The target is a YCII-related domain-containing protein from Francisellaceae, possibly a single domain of it: MQIHIIDLHYLVEENEVAKIRPAHRDFLDIGYKEGVFLASGPKIPKTGGIILALGSIETIKKFIKKDPFYLHEIAKYSFKTFDAVKHADVLTNL

The starting binder was this nanobody (VHH): QVQLVETGGGLVQPGGSLRLSCTASGFTDDLLEQNWVRQAPGKGLEWLSSINYIGNKITYADSVKGRFTISRDNAKNTLYLQMNSLQPDDTAVYFCAREVFGLGGVIRLYWGQGTQVTVSS

Modelled complex:
Amino acid sequence: MQIHIIDLHYLVEENEVAKIRPAHRDFLDIGYKEGVFLASGPKIPKTGGIILALGSIETIKKFIKKDPFYLHEIAKYSFKTFDAVKHADVLTNL
Amino acid sequence: QVQLVETGGGLVQPGGSLRLSCTASGFTDDLLEQNWVRQAPGKGLEWLSSINYIGNKITYADSVKGRFTISRDNAKNTLYLQMNSLQPDDTAVYFCAREVFGLGGVIRLYWGQGTQVTVSS
Repeated sequence: MQIHIIDLHYLVEENEVAKIRPAHRDFLDIGYKEGVFLASGPKIPKTGGIILALGSIETIKKFIKKDPFYLHEIAKYSFKTFDAVKHADVLTNL
Repeated sequence: QVQLVETGGGLVQPGGSLRLSCTASGFTDDLLEQNWVRQAPGKGLEWLSSINYIGNKITYADSVKGRFTISRDNAKNTLYLQMNSLQPDDTAVYFCAREVFGLGGVIRLYWGQGTQVTVSS
């Protein structure tokens, strides 16, 4: 099972990020509904965020282009993919 | 120009089966929910089934649950409806419909032209 780690690095200060964050969260809800996003949240420390996604990298990049953080240039995106050869049972039937 | 085209309709005897297909063209993406809906003669629209992008969330109307199976082939940009145990009151025009990202992030619903299914002795 391939899992994509999408790393968001904020390009702007928190006050600018906060203006767009509600729209970003609405976008994430669409990804969850469609089964593409597995989990997401802010980094610690809060220099950006992480999205975990399922599906092809091509599909993931199409979704990301709809993200308000991408459209408003709030964050720089980088992608890493790993094969989850071992995983917890909660991921078995995704 | 976007287009959804249903095929596979026709005349079938009660108890028979049909497989409907809905092929999409001109859409920039197929990332969202797709649906089957029907309209029987003299009746309103009846939602039948929905499937999300990854295919792990599927819902059916009670009227077709256990008899109809929705599926999608994202590589072929095609939606399917396998209809088994057809009865005369399944006679209708069958439509596919899909959600698409629109301007400003608004989700829009596009409809196909429909295909006739007639169940008669």

Residues are numbered sequentially along each chain, not by an antibody scheme. Every structure and binding effect described here was computed, and none was measured.

The site was largely helical. One stretch of the target supplied Phe27, Ile30, Lys33 and Glu34, and another supplied Thr59, Lys62, Phe63 and Lys66, while loops added Gly35, Val36, Leu54 and Leu94. The nanobody met this mixture of charged and hydrophobic groups with its three binding loops, CDR1, CDR2 and CDR3. Each candidate was made from the baseline, meaning the best design so far, and compared with it.

The first candidate, Tyr53→Leu in CDR2, came out ahead in the prediction. The tyrosine had leaned on target Thr59 and hydrogen-bonded to it. Leucine kept the backbone hydrogen bond to target Glu34 and settled against Glu34, Val36 and Phe63, which suggests that a compact hydrophobic side chain suited this patch. Nearby contacts shifted too: binder Leu31 left target Lys62 and Phe63, binder Asp30 formed a salt bridge with Lys62, and binder Phe101 reached target Phe27. Leu53 entered the baseline.

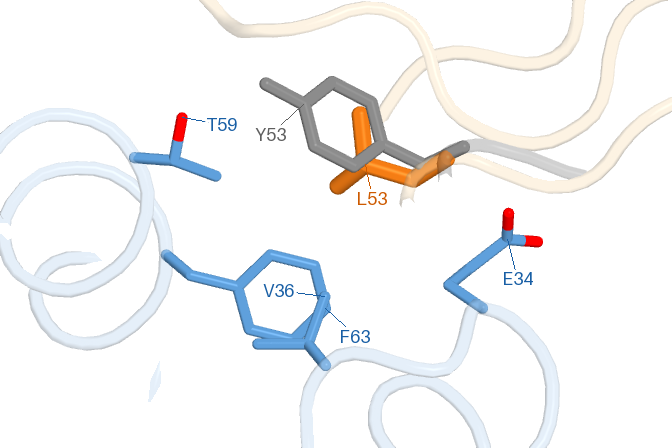
Tyr53→Leu, with the old side chain in gray, the new one in orange, and target Glu34, Val36, Thr59 and Phe63 in blue. Each close-up shows one of several predicted models, with close polar atoms joined by dashes; the description keeps to bonds found in a majority of the models.

Asp30→Pro in CDR1 was predicted to strengthen binding. It exchanged the salt bridge with target Lys62 for packing against Lys62 and Phe63, while binder Leu53 gained contact with target Thr59. An exposed salt bridge is often worth little, because water already solvates both charges well. Proline may have offered more through its nonpolar ring or by stiffening the loop, and it was carried forward.

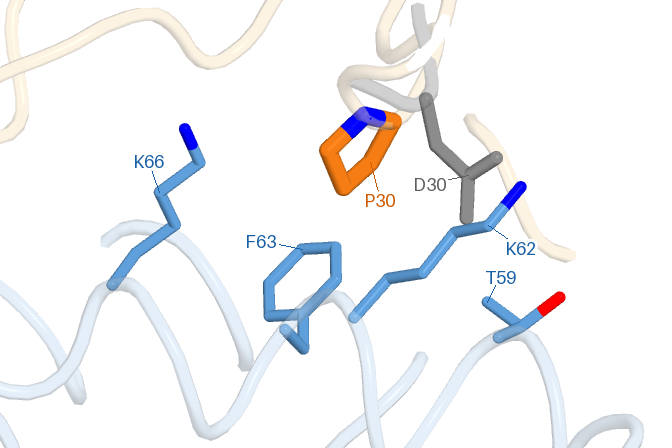
Asp30→Pro beside target Thr59, Lys62, Phe63 and Lys66.

Leu103→Gln in CDR3 was predicted to be tolerated, with no clear change. Both side chains only grazed target Lys66, so the switch from hydrophobic to polar probably had little to disturb. A new backbone hydrogen bond between binder Leu53 and target Glu34 brought no evident benefit, and Leu103 stayed.

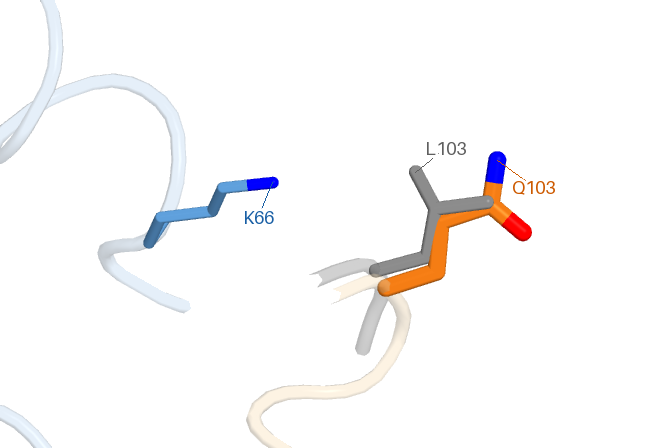
Leu103→Gln near target Lys66.

With Leu32→Arg in CDR1, the nanobody underperformed in silico. Leucine had rested against target Glu34 and Phe63. Arginine reached target Ile30 and made a salt bridge with Glu34, but it left Phe63 and brought a positive charge close to target Lys33. Binder Glu33 also lost its salt bridge to that lysine, and binder Phe101 and Gly102 lost their backbone hydrogen bonds to target Lys66. The new charge pair apparently could not repay these costs, so Leu32 was retained.

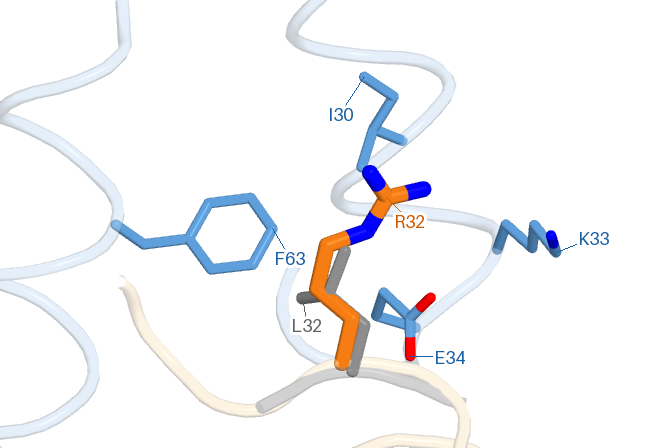
Leu32→Arg among target Ile30, Lys33, Glu34 and Phe63.

Thr28→Glu in CDR1 came out level in the prediction. Threonine had only brushed target Lys62, and glutamate did the same without forming a salt bridge. Opposite charges in the same neighborhood do not necessarily pair. The baseline was unchanged.

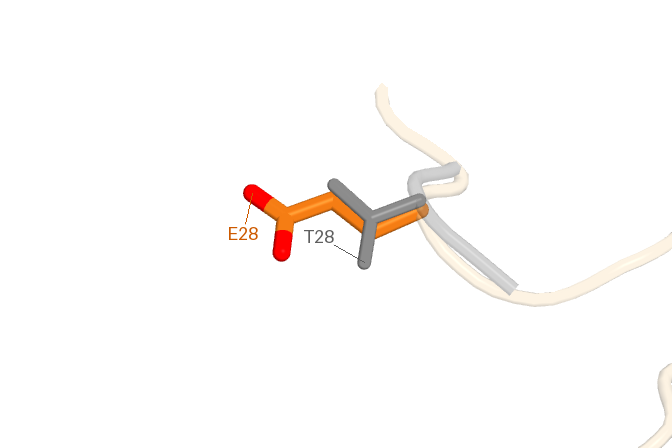
Thr28→Glu, with no target residue close enough to be drawn.

The candidate carrying Asn56→Leu in CDR2 was expected to be a weaker binder and was set aside. Either residue lay against target Leu94, and no other interaction changed. Placing one leucine beside another looks reasonable, and the contacts do not explain the decline.

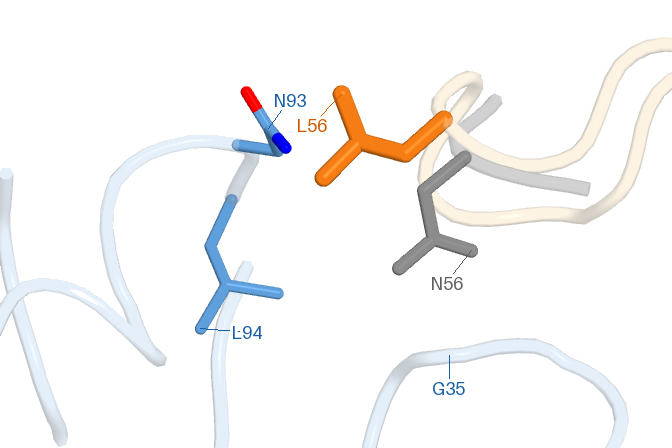
Asn56→Leu alongside target Gly35, Asn93 and Leu94.

Gly105→Trp in CDR3 made no clear difference in silico. Glycine had scarcely reached target Ile30, whereas tryptophan spread across target Ala23, Phe27, Pro68 and Leu71. Meanwhile, binder Phe101 lost its contact with Phe27 and its backbone hydrogen bond to target Lys66. The large ring seems to have gained its surface at a neighbor's expense, and Gly105 remained.

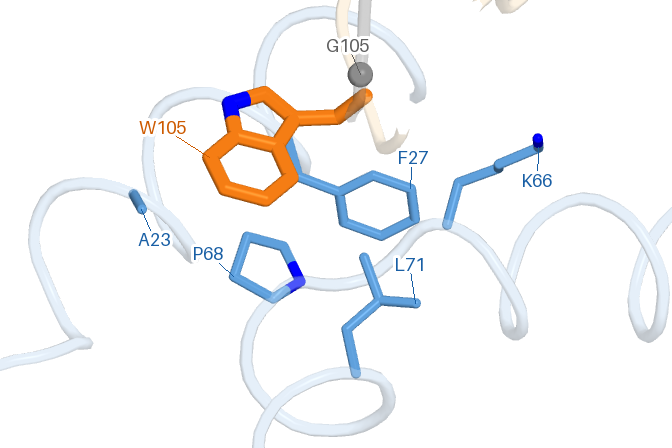
Gly105→Trp with target Ala23, Phe27, Lys66, Pro68 and Leu71.

Asp29→Gln in CDR1 was predicted to weaken binding. Glutamine still touched target Lys66, but a neutral amide could not preserve the aspartate's salt bridge. The backbone hydrogen bonds from binder Phe101 and Gly102 to Lys66 disappeared as well. One reading is that Asp29 held the flexible lysine where CDR3 could engage it. The baseline kept its aspartate.

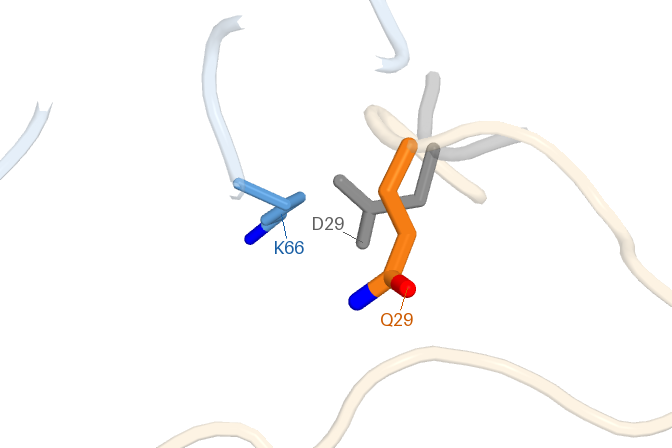
Asp29→Gln next to target Lys66.

Leu53→Asp in CDR2 came out far behind in the prediction. Leucine had been nestled among target Glu34, Val36, Thr59 and Phe63. The aspartate variant could not be placed reliably on the target, so its contacts are unknown. A likely cause is the cost of stripping water from a carboxylate in a largely hydrophobic patch, close to the negative Glu34. The mutation was dropped.

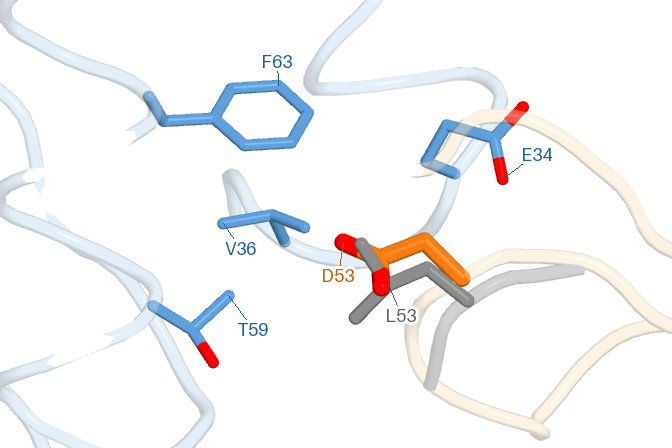
Leu53→Asp laid onto the earlier design's pose, with target Glu34, Val36, Thr59 and Phe63.

Phe101→Ser in CDR3 was predicted to be severely damaging. The phenyl ring had spanned target Phe27, Ile30, Phe63 and Lys66, linking both helical stretches. Serine made only a glancing contact with Ile30, and the backbone hydrogen bonds from binder positions 101 and 102 to Lys66 were gone. A small polar side chain presumably could neither cover that surface nor keep the loop seated. Phe101 stayed in place.

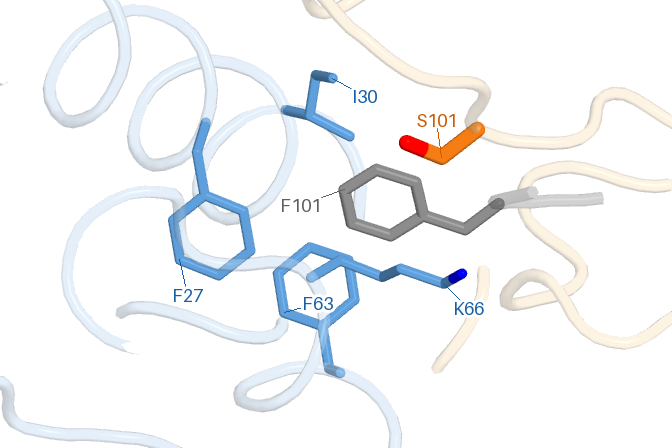
Phe101→Ser facing target Phe27, Ile30, Phe63 and Lys66.

Gln34→Ser in the binder's CDR1 outperformed the baseline in silico. Neither residue touched the target consistently, so the contacts offer no explanation. The smaller side chain may have altered how the nanobody supported its loops, although that is conjecture. Ser34 was carried forward with Pro30 and Leu53.

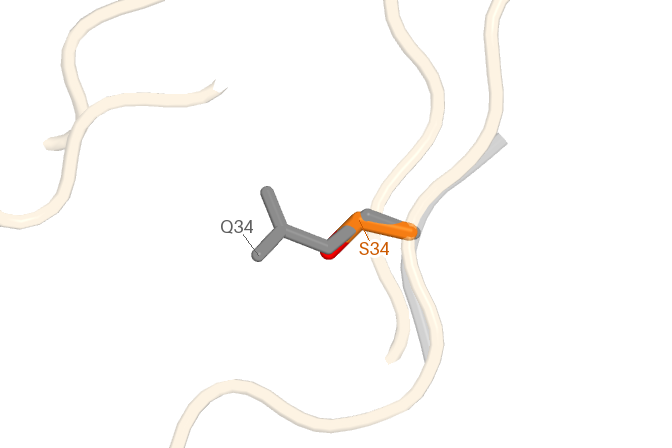
Gln34→Ser, with no target residue near enough to appear.

Leu32→His in CDR1 was expected to give a much weaker binder. Where leucine had sat against target Glu34 and Phe63, histidine yielded no trustworthy model of the complex. Together with the arginine result, this suggests that the position favored an aliphatic side chain over a polar one, though why histidine fared so badly is unclear. Leu32 was again retained.

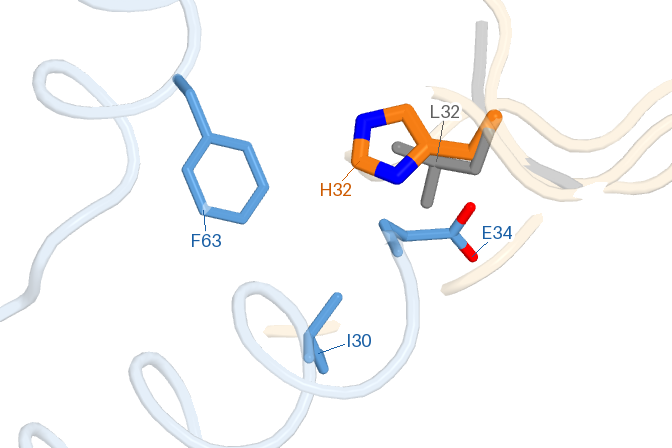
Leu32→His with target Ile30, Glu34 and Phe63.

Ile54→Val in CDR2 was predicted to be tolerated, without an advantage. Valine preserved the backbone-to-backbone hydrogen bond with target Glu34 and the packing against target Gly35 and Val36. Being one carbon smaller, it no longer reached target Leu54, a contact that appeared dispensable. The baseline kept isoleucine.

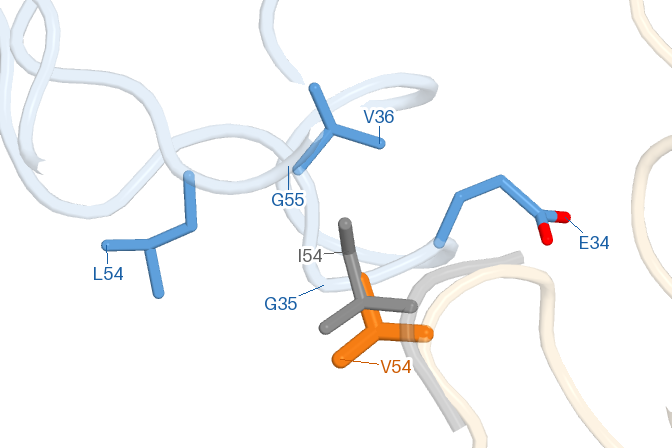
Binder Ile54→Val beside target Glu34, Gly35, Val36, Leu54 and Gly55.

Asn52→Ser in CDR2 was predicted to be advantageous. Asparagine had hydrogen-bonded to the backbone of target Lys33, and the shorter serine bonded to that of Glu34 instead. Among the accompanying shifts, binder Asn56 gained a hydrogen bond to the backbone of target Gly35, while binder Ile54 reached target Gly55 but gave up its backbone bond with Glu34. The smaller residue may have let CDR2 fit more comfortably along the target's main chain. Ser52 joined the baseline.

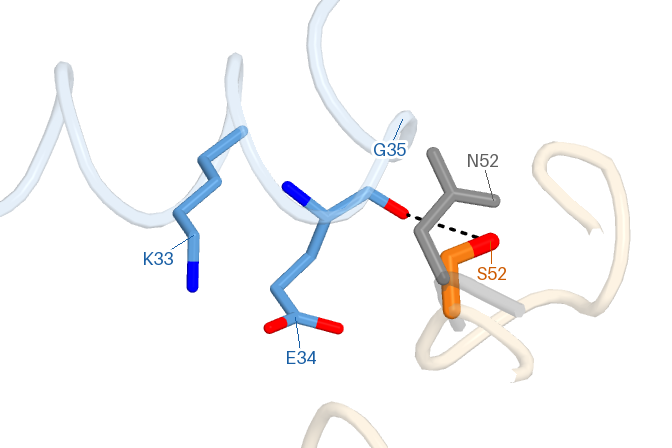
Asn52→Ser along target Lys33, Glu34 and Gly35.

Pro30→Asp, which restored the starting residue in CDR1, came out behind in the prediction. Proline had by now been lying against target Lys62 and Lys66. Aspartate recovered the salt bridge with Lys62 but left Lys66, and binder Lys57 lost a hydrogen bond to the backbone of target Lys33. Proline was thus preferred to the charge pair in two different backgrounds, and it stayed.

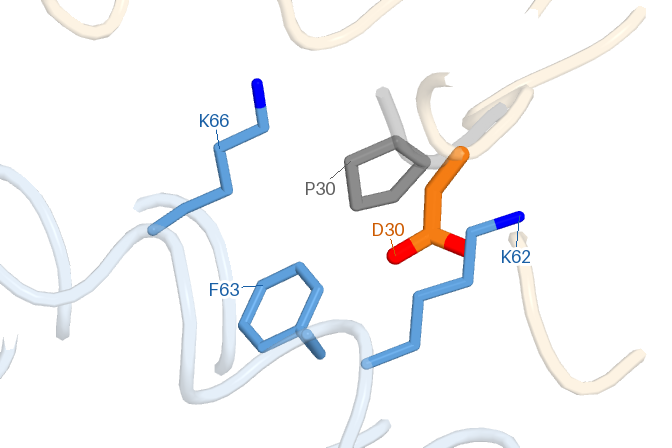
Pro30→Asp near target Lys62, Phe63 and Lys66.

Gly102→Asp in CDR3 underperformed in silico and was not kept. The backbone hydrogen bond to target Lys66 survived, and the added carboxylate formed no salt bridge. The contacts leave the loss unexplained, although glycine can adopt backbone angles that strain other residues, and the loop may have relied on that freedom.

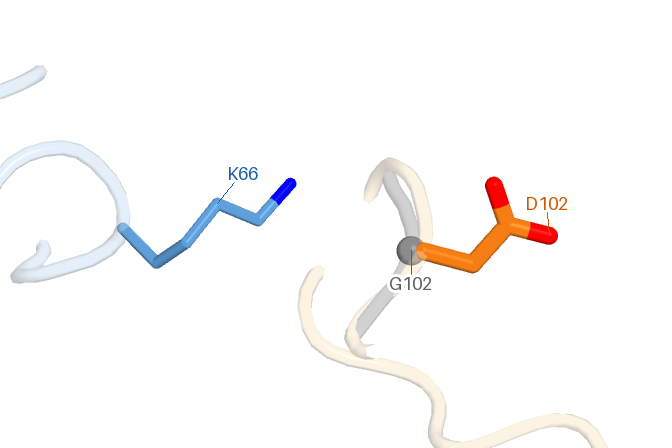
Gly102→Asp beside target Lys66.

Glu33→Tyr in CDR1 left predicted binding about where it was. The backbone hydrogen bond to target Glu34 persisted, and tyrosine added packing against target Lys33 and Glu34, plus a hydrogen bond to the Lys33 backbone. As with tryptophan at binder position 105, extra contacts did not translate into a computed gain. Glu33 remained.

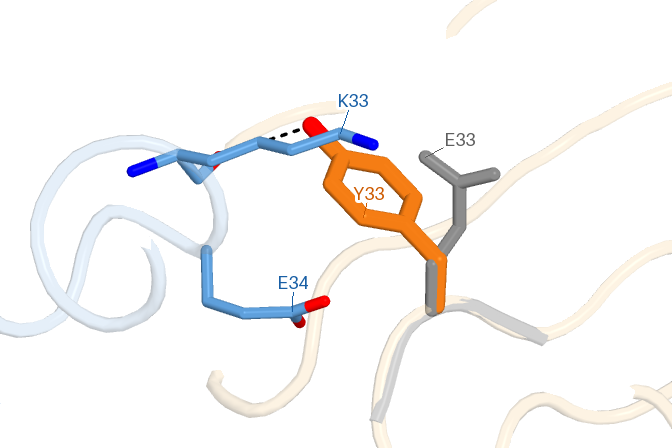
Binder Glu33→Tyr with target Lys33 and Glu34.

Glu99→Asp in CDR3 performed on a par with the baseline in silico. Glutamate had held a negative charge near target Glu34, while the shorter aspartate made no lasting contact with the target. The apparent repulsion may have been too mild for its removal to matter, and the mutation was not adopted.

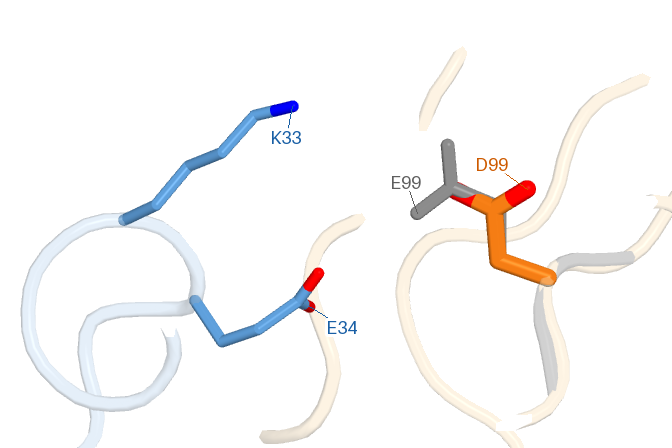
Glu99→Asp shown with target Lys33 and Glu34.

The best design overall carried Asp30→Pro + Gln34→Ser + Asn52→Ser + Tyr53→Leu. It came out far ahead of the start in the prediction, with a confidently modelled interface.

Its sequence was: QVQLVETGGGLVQPGGSLRLSCTASGFTDPLLESNWVRQAPGKGLEWLSSISLIGNKITYADSVKGRFTISRDNAKNTLYLQMNSLQPDDTAVYFCAREVFGLGGVIRLYWGQGTQVTVSS

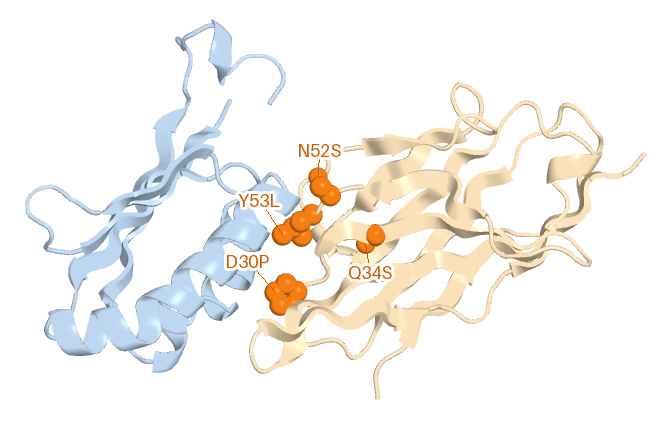
The final complex, with the target in pale blue, the binder in pale orange and the side chains that differ from the start as orange spheres.

Against this target, the predictions favored hydrophobic coverage of Phe63 and its surroundings from all three binder loops. That meant leucine at position 32, leucine at 53 extending toward target Val36 and Thr59, and phenylalanine at 101 reaching across to target Phe27 and Ile30. Around this center, they favored binder Asp29 and the backbones of Phe101 and Gly102 engaging target Lys66, with proline at binder position 30. In CDR2, a small hydrogen-bonding serine at 52 and asparagine at 56 suited the target's main chain at Glu34 and Gly35, and either isoleucine or valine served at 54. Serine was also preferred to glutamine at binder position 34, despite making no steady contact.

The predictions argued most strongly against polar or charged replacements at binder positions 32, 53 and 101. They also disfavored glutamine at 29, leucine at 56 and aspartate at 30 or 102. Positions 28, 33, 99, 103 and 105 accepted the mutations tried without benefit. Added bulk or a new salt bridge brought no predicted gain when it came at the cost of the central hydrophobic contacts or the hold on target Lys66.